# Antibody variants against RanBP2

The target is the RanBD1 domain of the E3 SUMO-protein ligase RanBP2 from Drosophila melanogaster.

Target sequence: DFKPIIPLPDEVEVRTGEEGEDIKFTSRAKLFRYVDKEWKERGTGVIKILCDKATGVSRVLMRRDQTHKVCANHTITADITINVANQDKDKKSLLWAANDFADEQVTLERFLVRFKTGELAEEFRVAFTKASEAAKS

Starting Fv, numbered sequentially along each chain: VH: QVQLVESGGGVVQPGRSLRLSCAASGFSFSNNAMHWVRQAPGKGLEWVAVIRQNGNKKYSVDSVKGRFTISRDNSKNTLFLQMNSLRAEDTAVYYCAKEDSFRGFWPVLDVWGQGTTVTVSS VL: QSVLTQPPSVSAAPGQKVTISCSGSSSNIGMFDVSWYQQLPGTAPKLLIYDNNERPSGIPDRFSGSKSGTSTTLGITGLQTGDEADYYCGTLGSNGNSYVFGGGTKLTVL

Predicted complex (target, then binder):
Amino acid sequence: DFKPIIPLPDEVEVRTGEEGEDIKFTSRAKLFRYVDKEWKERGTGVIKILCDKATGVSRVLMRRDQTHKVCANHTITADITINVANQDKDKKSLLWAANDFADEQVTLERFLVRFKTGELAEEFRVAFTKASEAAKS
Amino acid sequence: QVQLVESGGGVVQPGRSLRLSCAASGFSFSNNAMHWVRQAPGKGLEWVAVIRQNGNKKYSVDSVKGRFTISRDNSKNTLFLQMNSLRAEDTAVYYCAKEDSFRGFWPVLDVWGQGTTVTVSS
Amino acid sequence: QSVLTQPPSVSAAPGQKVTISCSGSSSNIGMFDVSWYQQLPGTAPKLLIYDNNERPSGIPDRFSGSKSGTSTTLGITGLQTGDEADYYCGTLGSNGNSYVFGGGTKLTVL
Repeated sequence: DFKPIIPLPDEVEVRTGEEGEDIKFTSRAKLFRYVDKEWKERGTGVIKILCDKATGVSRVLMRRDQTHKVCANHTITADITINVANQDKDKKSLLWAANDFADEQVTLERFLVRFKTGELAEEFRVAFTKASEAAKS
Repeated sequence: QVQLVESGGGVVQPGRSLRLSCAASGFSFSNNAMHWVRQAPGKGLEWVAVIRQNGNKKYSVDSVKGRFTISRDNSKNTLFLQMNSLRAEDTAVYYCAKEDSFRGFWPVLDVWGQGTTVTVSS
Repeated sequence: QSVLTQPPSVSAAPGQKVTISCSGSSSNIGMFDVSWYQQLPGTAPKLLIYDNNERPSGIPDRFSGSKSGTSTTLGITGLQTGDEADYYCGTLGSNGNSYVFGGGTKLTVL
């Protein structure tokens, strides 16, 4: 979230907190988190990998359809590993763990994301991996 | 146009075997998992088995494990169901169905054949 | 016993609206998206709805789907006598390797 730059009531600009970031990936997806020994749906909507133009730091941001409520928000750090789930099936799903801030408290989450195609999943994995590698420097 | 045509059904006695075939056309057969689904007279649909694209993984409903074997020949665009030790309870119309894993988030059975009838009676 | 529960029958007059429910568990409908299949008398099943609420090409918009938690609903408006059929919900089984159907609902158009 960004502070408003133009705080006048009659000129209030709706800000999403993404205005200073480059989109490295964007697609519709389903997100699950591992809770109580099972995968529970966390949200369906648009997941993005965003790179801060000023710092070069990338993050995962996902908002649910309709409500636009954030269901994933975390920095992509050098220590995060993303893997294909169920490699013997359709390769549409990916797994990783991260310290997520979507609920305005940092919580260690284990995420599974699923895309409509294996090609989209691979694009996300590559973009994620590039962001993680960039964080090493 | 995608088409699935089943054959090999018939009337057999309990304990005997049958081999069902499903000829596929109009799509890239080797890119799709394939299923068998059956429907006993007057009853609902019961999933029977699935085979992965290259044949390396197969799964079936418990009631047919050890008796039925799903297989495929990708060079001939053909799906098979070998049914051994047939029982009266196996009497049904057997449908071949194509899995679509490309349009949605999860697999669906988007194209079905017209079915072949298996009757097991003494 | 079907893993997914549907009413055995529903009926309504031409032009009316009907809904068909399908209930499952957190390990099937709660995890995986639902499809609906129409089986006209004497014919093979046909895909009617996928991804809970999406229609394949050629399916008119009077057919709709929705999902809430572990329950899903097929809606049909503007009923026609040609809609008289059996309707099945379907989804992946709890192990993710199998497929499961509801017991089916016979729709009668009176």

Every structure here is computed, and every statement about binding is a prediction from a modelled interface, not a measurement.

## The tip of CDR-H3

We begin with VH F102D, and predicted binding is reduced. The phenylalanine only grazes target K92, K116 and T117, yet with aspartate there the antibody cannot be placed reliably on the target. Such light contacts do not explain the loss. The starting sequence remains our working design.

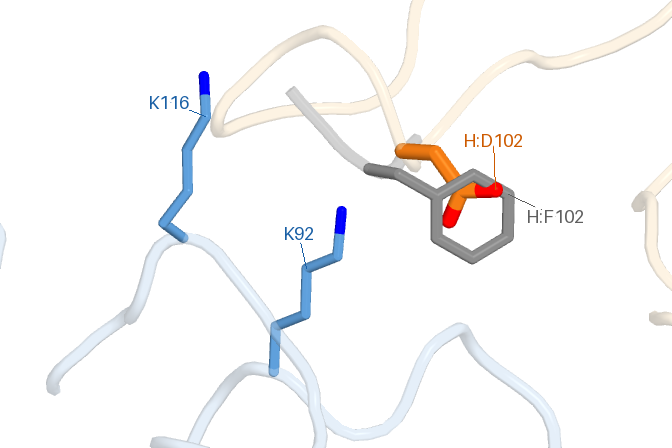
VH F102D near target K92 and K116, with the old side chain in gray, the new one in orange and target residues in blue. Each close-up shows one of several predicted models, with close polar atoms joined by dashes; a bond that most other predictions lack is treated as absent in the text.

Our next candidate pairs VH F105E with VL D33E, in CDR-L1. It is predicted to bind worse. VH F105 lies against target A29, K30, R114, F115 and K116, with a backbone hydrogen bond to R114, while VL D33 forms a salt bridge with K30. After the edits, no dependable pose emerges. Losing the ring is a plausible cause, but we cannot separate the two changes.

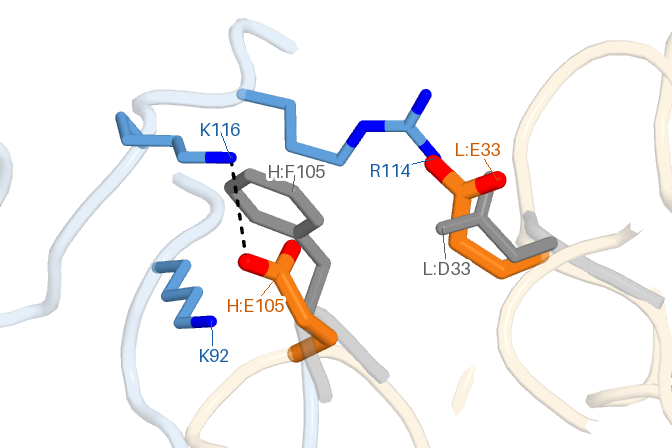
VH F105E and VL D33E with target K92, R114 and K116, the old binder laid onto the new pose.

Now take VH F105D alone. This edit is predicted to be deleterious, and the pose is again uncertain. You might expect an acid to suit all that lysine and arginine. But those side chains also have long hydrocarbon stems, which probably favor an aromatic ring over a small carboxylate.

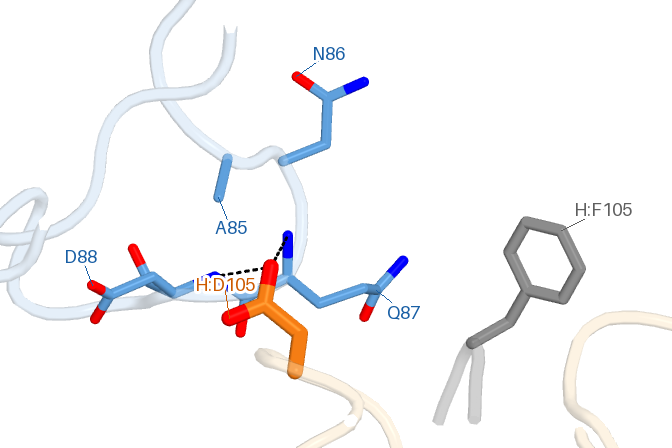
VH F105D with target A85, N86, Q87 and D88, the old binder superimposed on the new pose.

With VH R103L, predicted binding is reduced. The arginine makes only glancing contact with target K116, and the leucine variant has no well-defined pose, so the contacts tell us little about why. We still have the starting sequence as our working design.

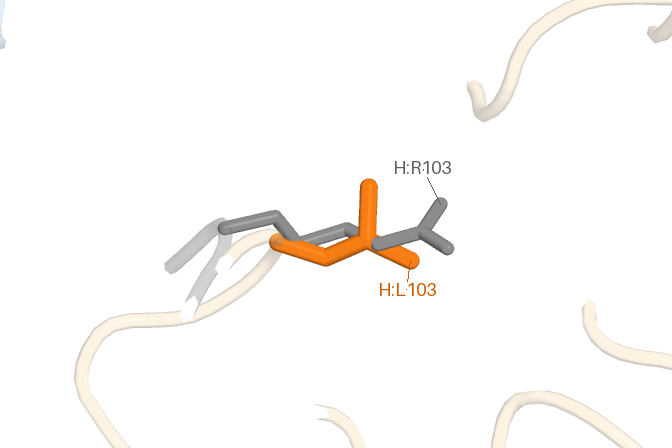
VH R103L, with the old binder laid onto the new pose.

Suppose we combine VH R103L with VH F105W. Predicted binding is greatly improved. VH L103 brushes target K116, as the arginine did. The tryptophan keeps the phenylalanine's neighbors and its backbone hydrogen bond to target R114, while VL D33 loses its packing against target K30. The larger ring may cover this surface more fully, though this candidate alone cannot apportion the credit. Both edits enter the working design.

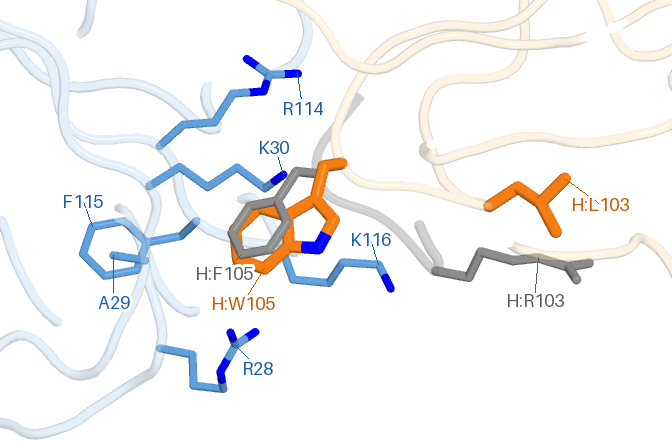
VH F105W and R103L with target R28, A29, K30, R114, F115 and K116.

On this background we return to VH F102D, and it is predicted to improve binding. Old and new side chains alike just skim target K92. An acid may suit this lysine-rich neighborhood, although no salt bridge appears. Notice that the same edit has given us opposite outcomes: perhaps it helps only once the loop is well anchored. We carry it forward.

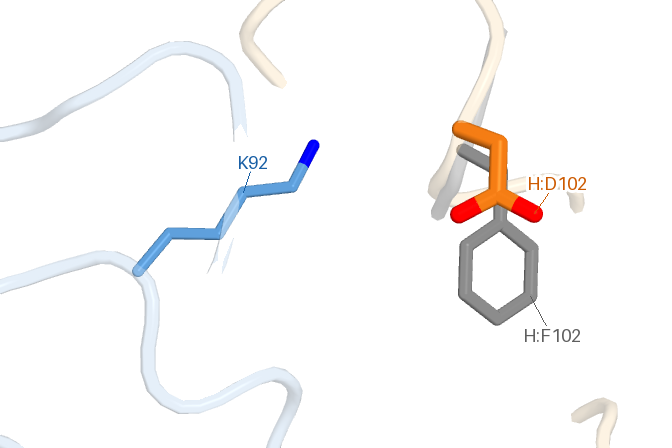
VH F102D beside target K92.

Next comes VH W105Y, which is predicted to impair binding severely. In the working design, the tryptophan spans target R28, A29, K30, R114, F115 and K116. With tyrosine, we have no trustworthy placement. Being aromatic is apparently not enough, and the breadth of the double ring may be what counts. We keep the tryptophan.

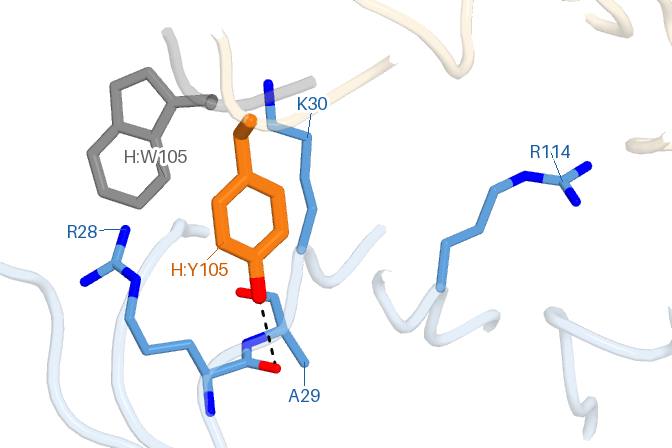
VH W105Y with target R28, A29, K30 and R114, the old binder overlaid on the new pose.

## CDR-H3 and neighboring CDR-L1

A little further along the loop, VH P107T is predicted to be deleterious. The proline lightly touches target D90 and R114, whereas the threonine grazes K89. Elsewhere, VH G104 loses its backbone hydrogen bond to target K92, and VH E99 comes close to the like charge of target D90. Proline restricts the backbone, so it may hold the loop in a useful shape. It stays.

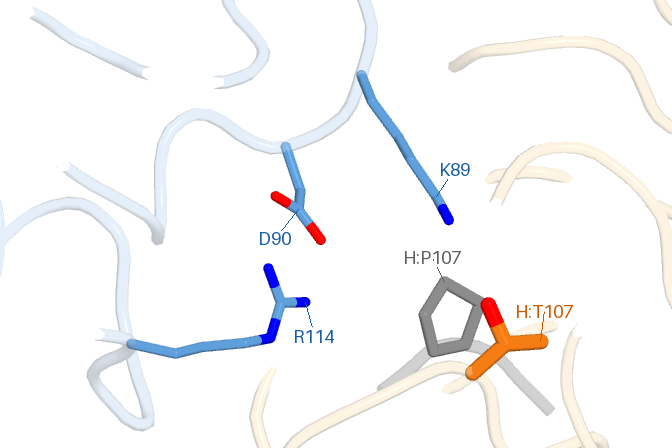
VH P107T with target K89, D90 and R114.

Over in CDR-L1, the candidate with VL M31F is predicted to bind slightly worse. The methionine rests against target F32 and W39, and phenylalanine keeps both and adds L112. However, VH W105 loses its packing with target R28 and R114, and the bond from VH G104 to target K92 disappears. The bulkier ring seems to gain locally at the expense of CDR-H3, so we leave it out.

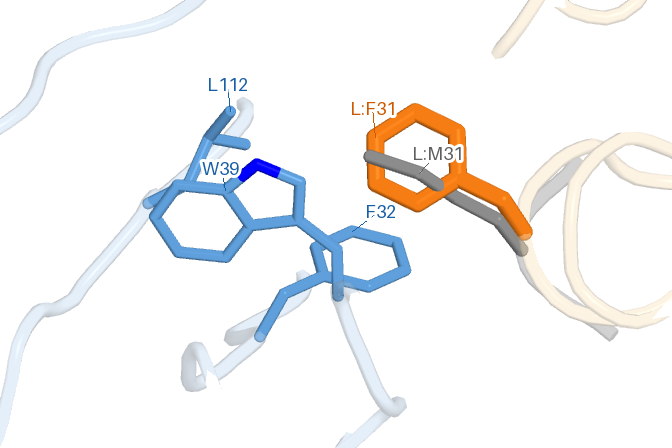
VL M31F against target F32, W39 and L112.

Back in CDR-H3, VH L103I leaves predicted binding essentially unchanged. Either isomer only just reaches target K116, which may be why the position of the branch matters so little. The working design keeps leucine.

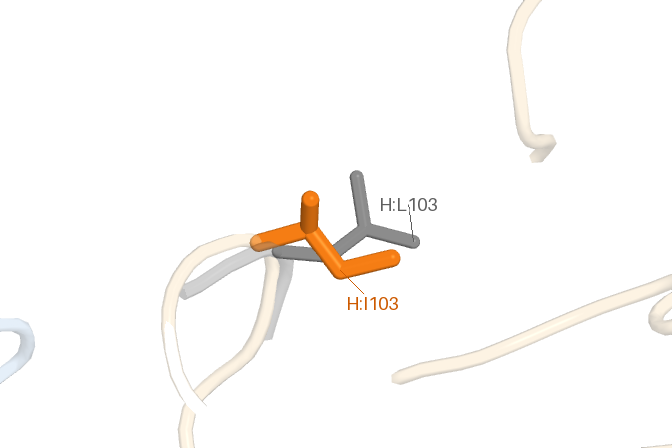
A close view of VH L103I.

What about VH W105F? Predicted binding is sharply reduced. The tryptophan's broad contact, over target R28 to K30 and R114 to K116, gives way to an uncertain pose. Because VH D102 and L103 stay in place, this candidate isolates position 105. On this background, neither single-ring aromatic can stand in for tryptophan, and we retain it.

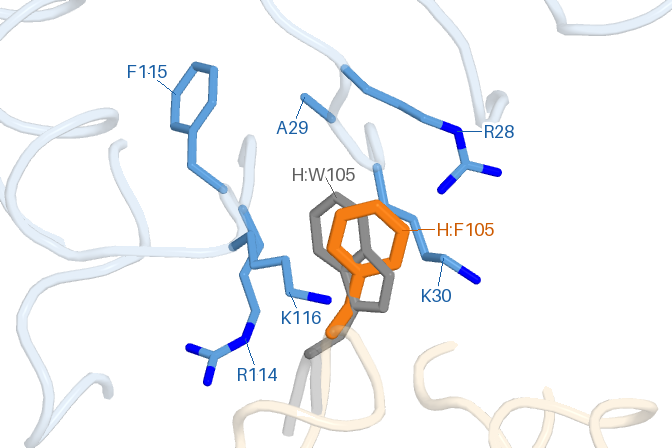
VH W105F with target R28, A29, K30, R114, F115 and K116.

Now we take VH S101K together with VL M31L, a pair predicted to impair binding. The lysine preserves the serine's backbone hydrogen bond to target K92, and the leucine, like methionine, sits against target F32 and W39. So the contacts do not account for the result. Positive charge near K92 could be the cost, or a less adaptable side chain against the aromatics. Neither edit is kept.

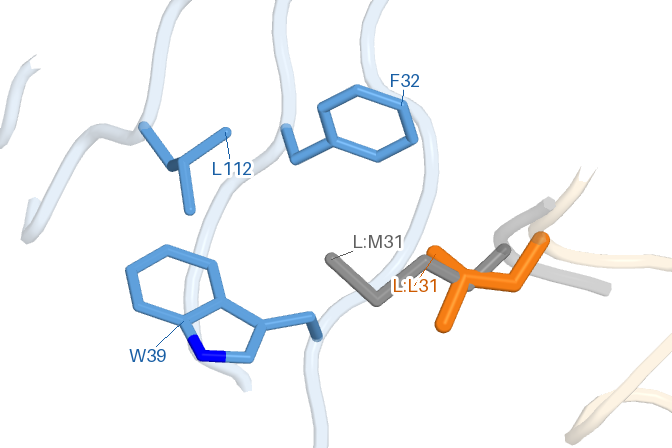
VL M31L with target F32, W39 and L112.

## CDR-L3 and the target loop around K89

Turning to CDR-L3, we find that VL G96D is predicted to be beneficial. The glycine already makes a backbone hydrogen bond to target K89. Aspartate keeps that bond and adds a salt bridge to the same lysine, while VH S101 gains packing against target D90. The new charge pair is the likeliest explanation, and the edit joins the working design.

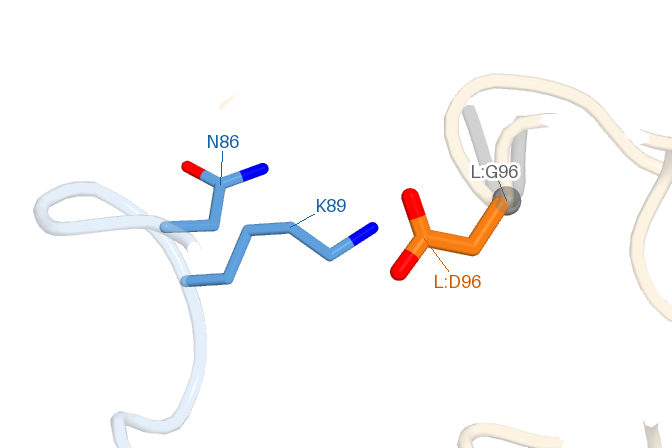
VL G96D with target N86 and K89.

One residue along, VL N97L reduces predicted binding. The asparagine lightly contacts target N86 and K89, while the leucine finds no consistent partner. VH E99 gains a salt bridge to target K89, but VH R52 and K57 lose their packing with target D88, as does VH S101 with target D90. A polar residue here may help seat this whole target loop. We keep the asparagine.

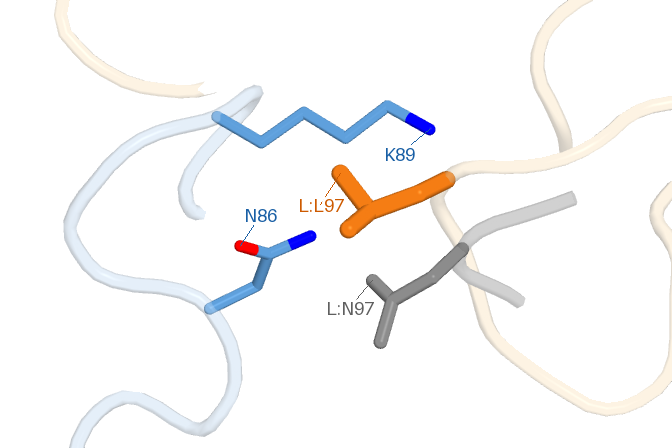
VL N97L with target N86 and K89.

## The whole interface

The best design of the series carries VH F102D, R103L and F105W with VL G96D. Its modelled interface is confident, and it is predicted to bind far better than the start.

Final sequence: VH: QVQLVESGGGVVQPGRSLRLSCAASGFSFSNNAMHWVRQAPGKGLEWVAVIRQNGNKKYSVDSVKGRFTISRDNSKNTLFLQMNSLRAEDTAVYYCAKEDSDLGWWPVLDVWGQGTTVTVSS VL: QSVLTQPPSVSAAPGQKVTISCSGSSSNIGMFDVSWYQQLPGTAPKLLIYDNNERPSGIPDRFSGSKSGTSTTLGITGLQTGDEADYYCGTLGSNDNSYVFGGGTKLTVL

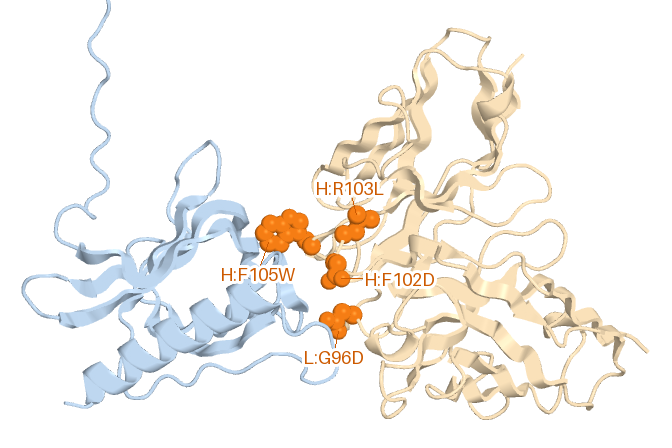
The final complex, with the target in pale blue, the binder in pale orange and side chains that differ from the start as orange spheres.

So what does this target want? Above all, the predictions favor tryptophan at VH 105, lying across target R28 to K30 and R114 to K116. Beside it, VH W106 meets target F32 and R114, and a flexible methionine at VL 31 covers target F32 and W39. VH S101 and G104 hold target K92 through backbone hydrogen bonds.

Around that core, the predictions favor acids facing the target's lysines: VL D33 with K30, VL D51 with K116 and VL D96 with K89. Aspartate is also favored at VH 102, but only on the background with VH L103 and W105. At VH 103, leucine and isoleucine serve about equally.

The predictions advise against smaller rings or acids at VH 105, threonine in place of VH P107, leucine in place of VL N97 and, more mildly, phenylalanine at VL 31. Judge each edit across the whole interface, because a contact gained in one loop can come with losses in another.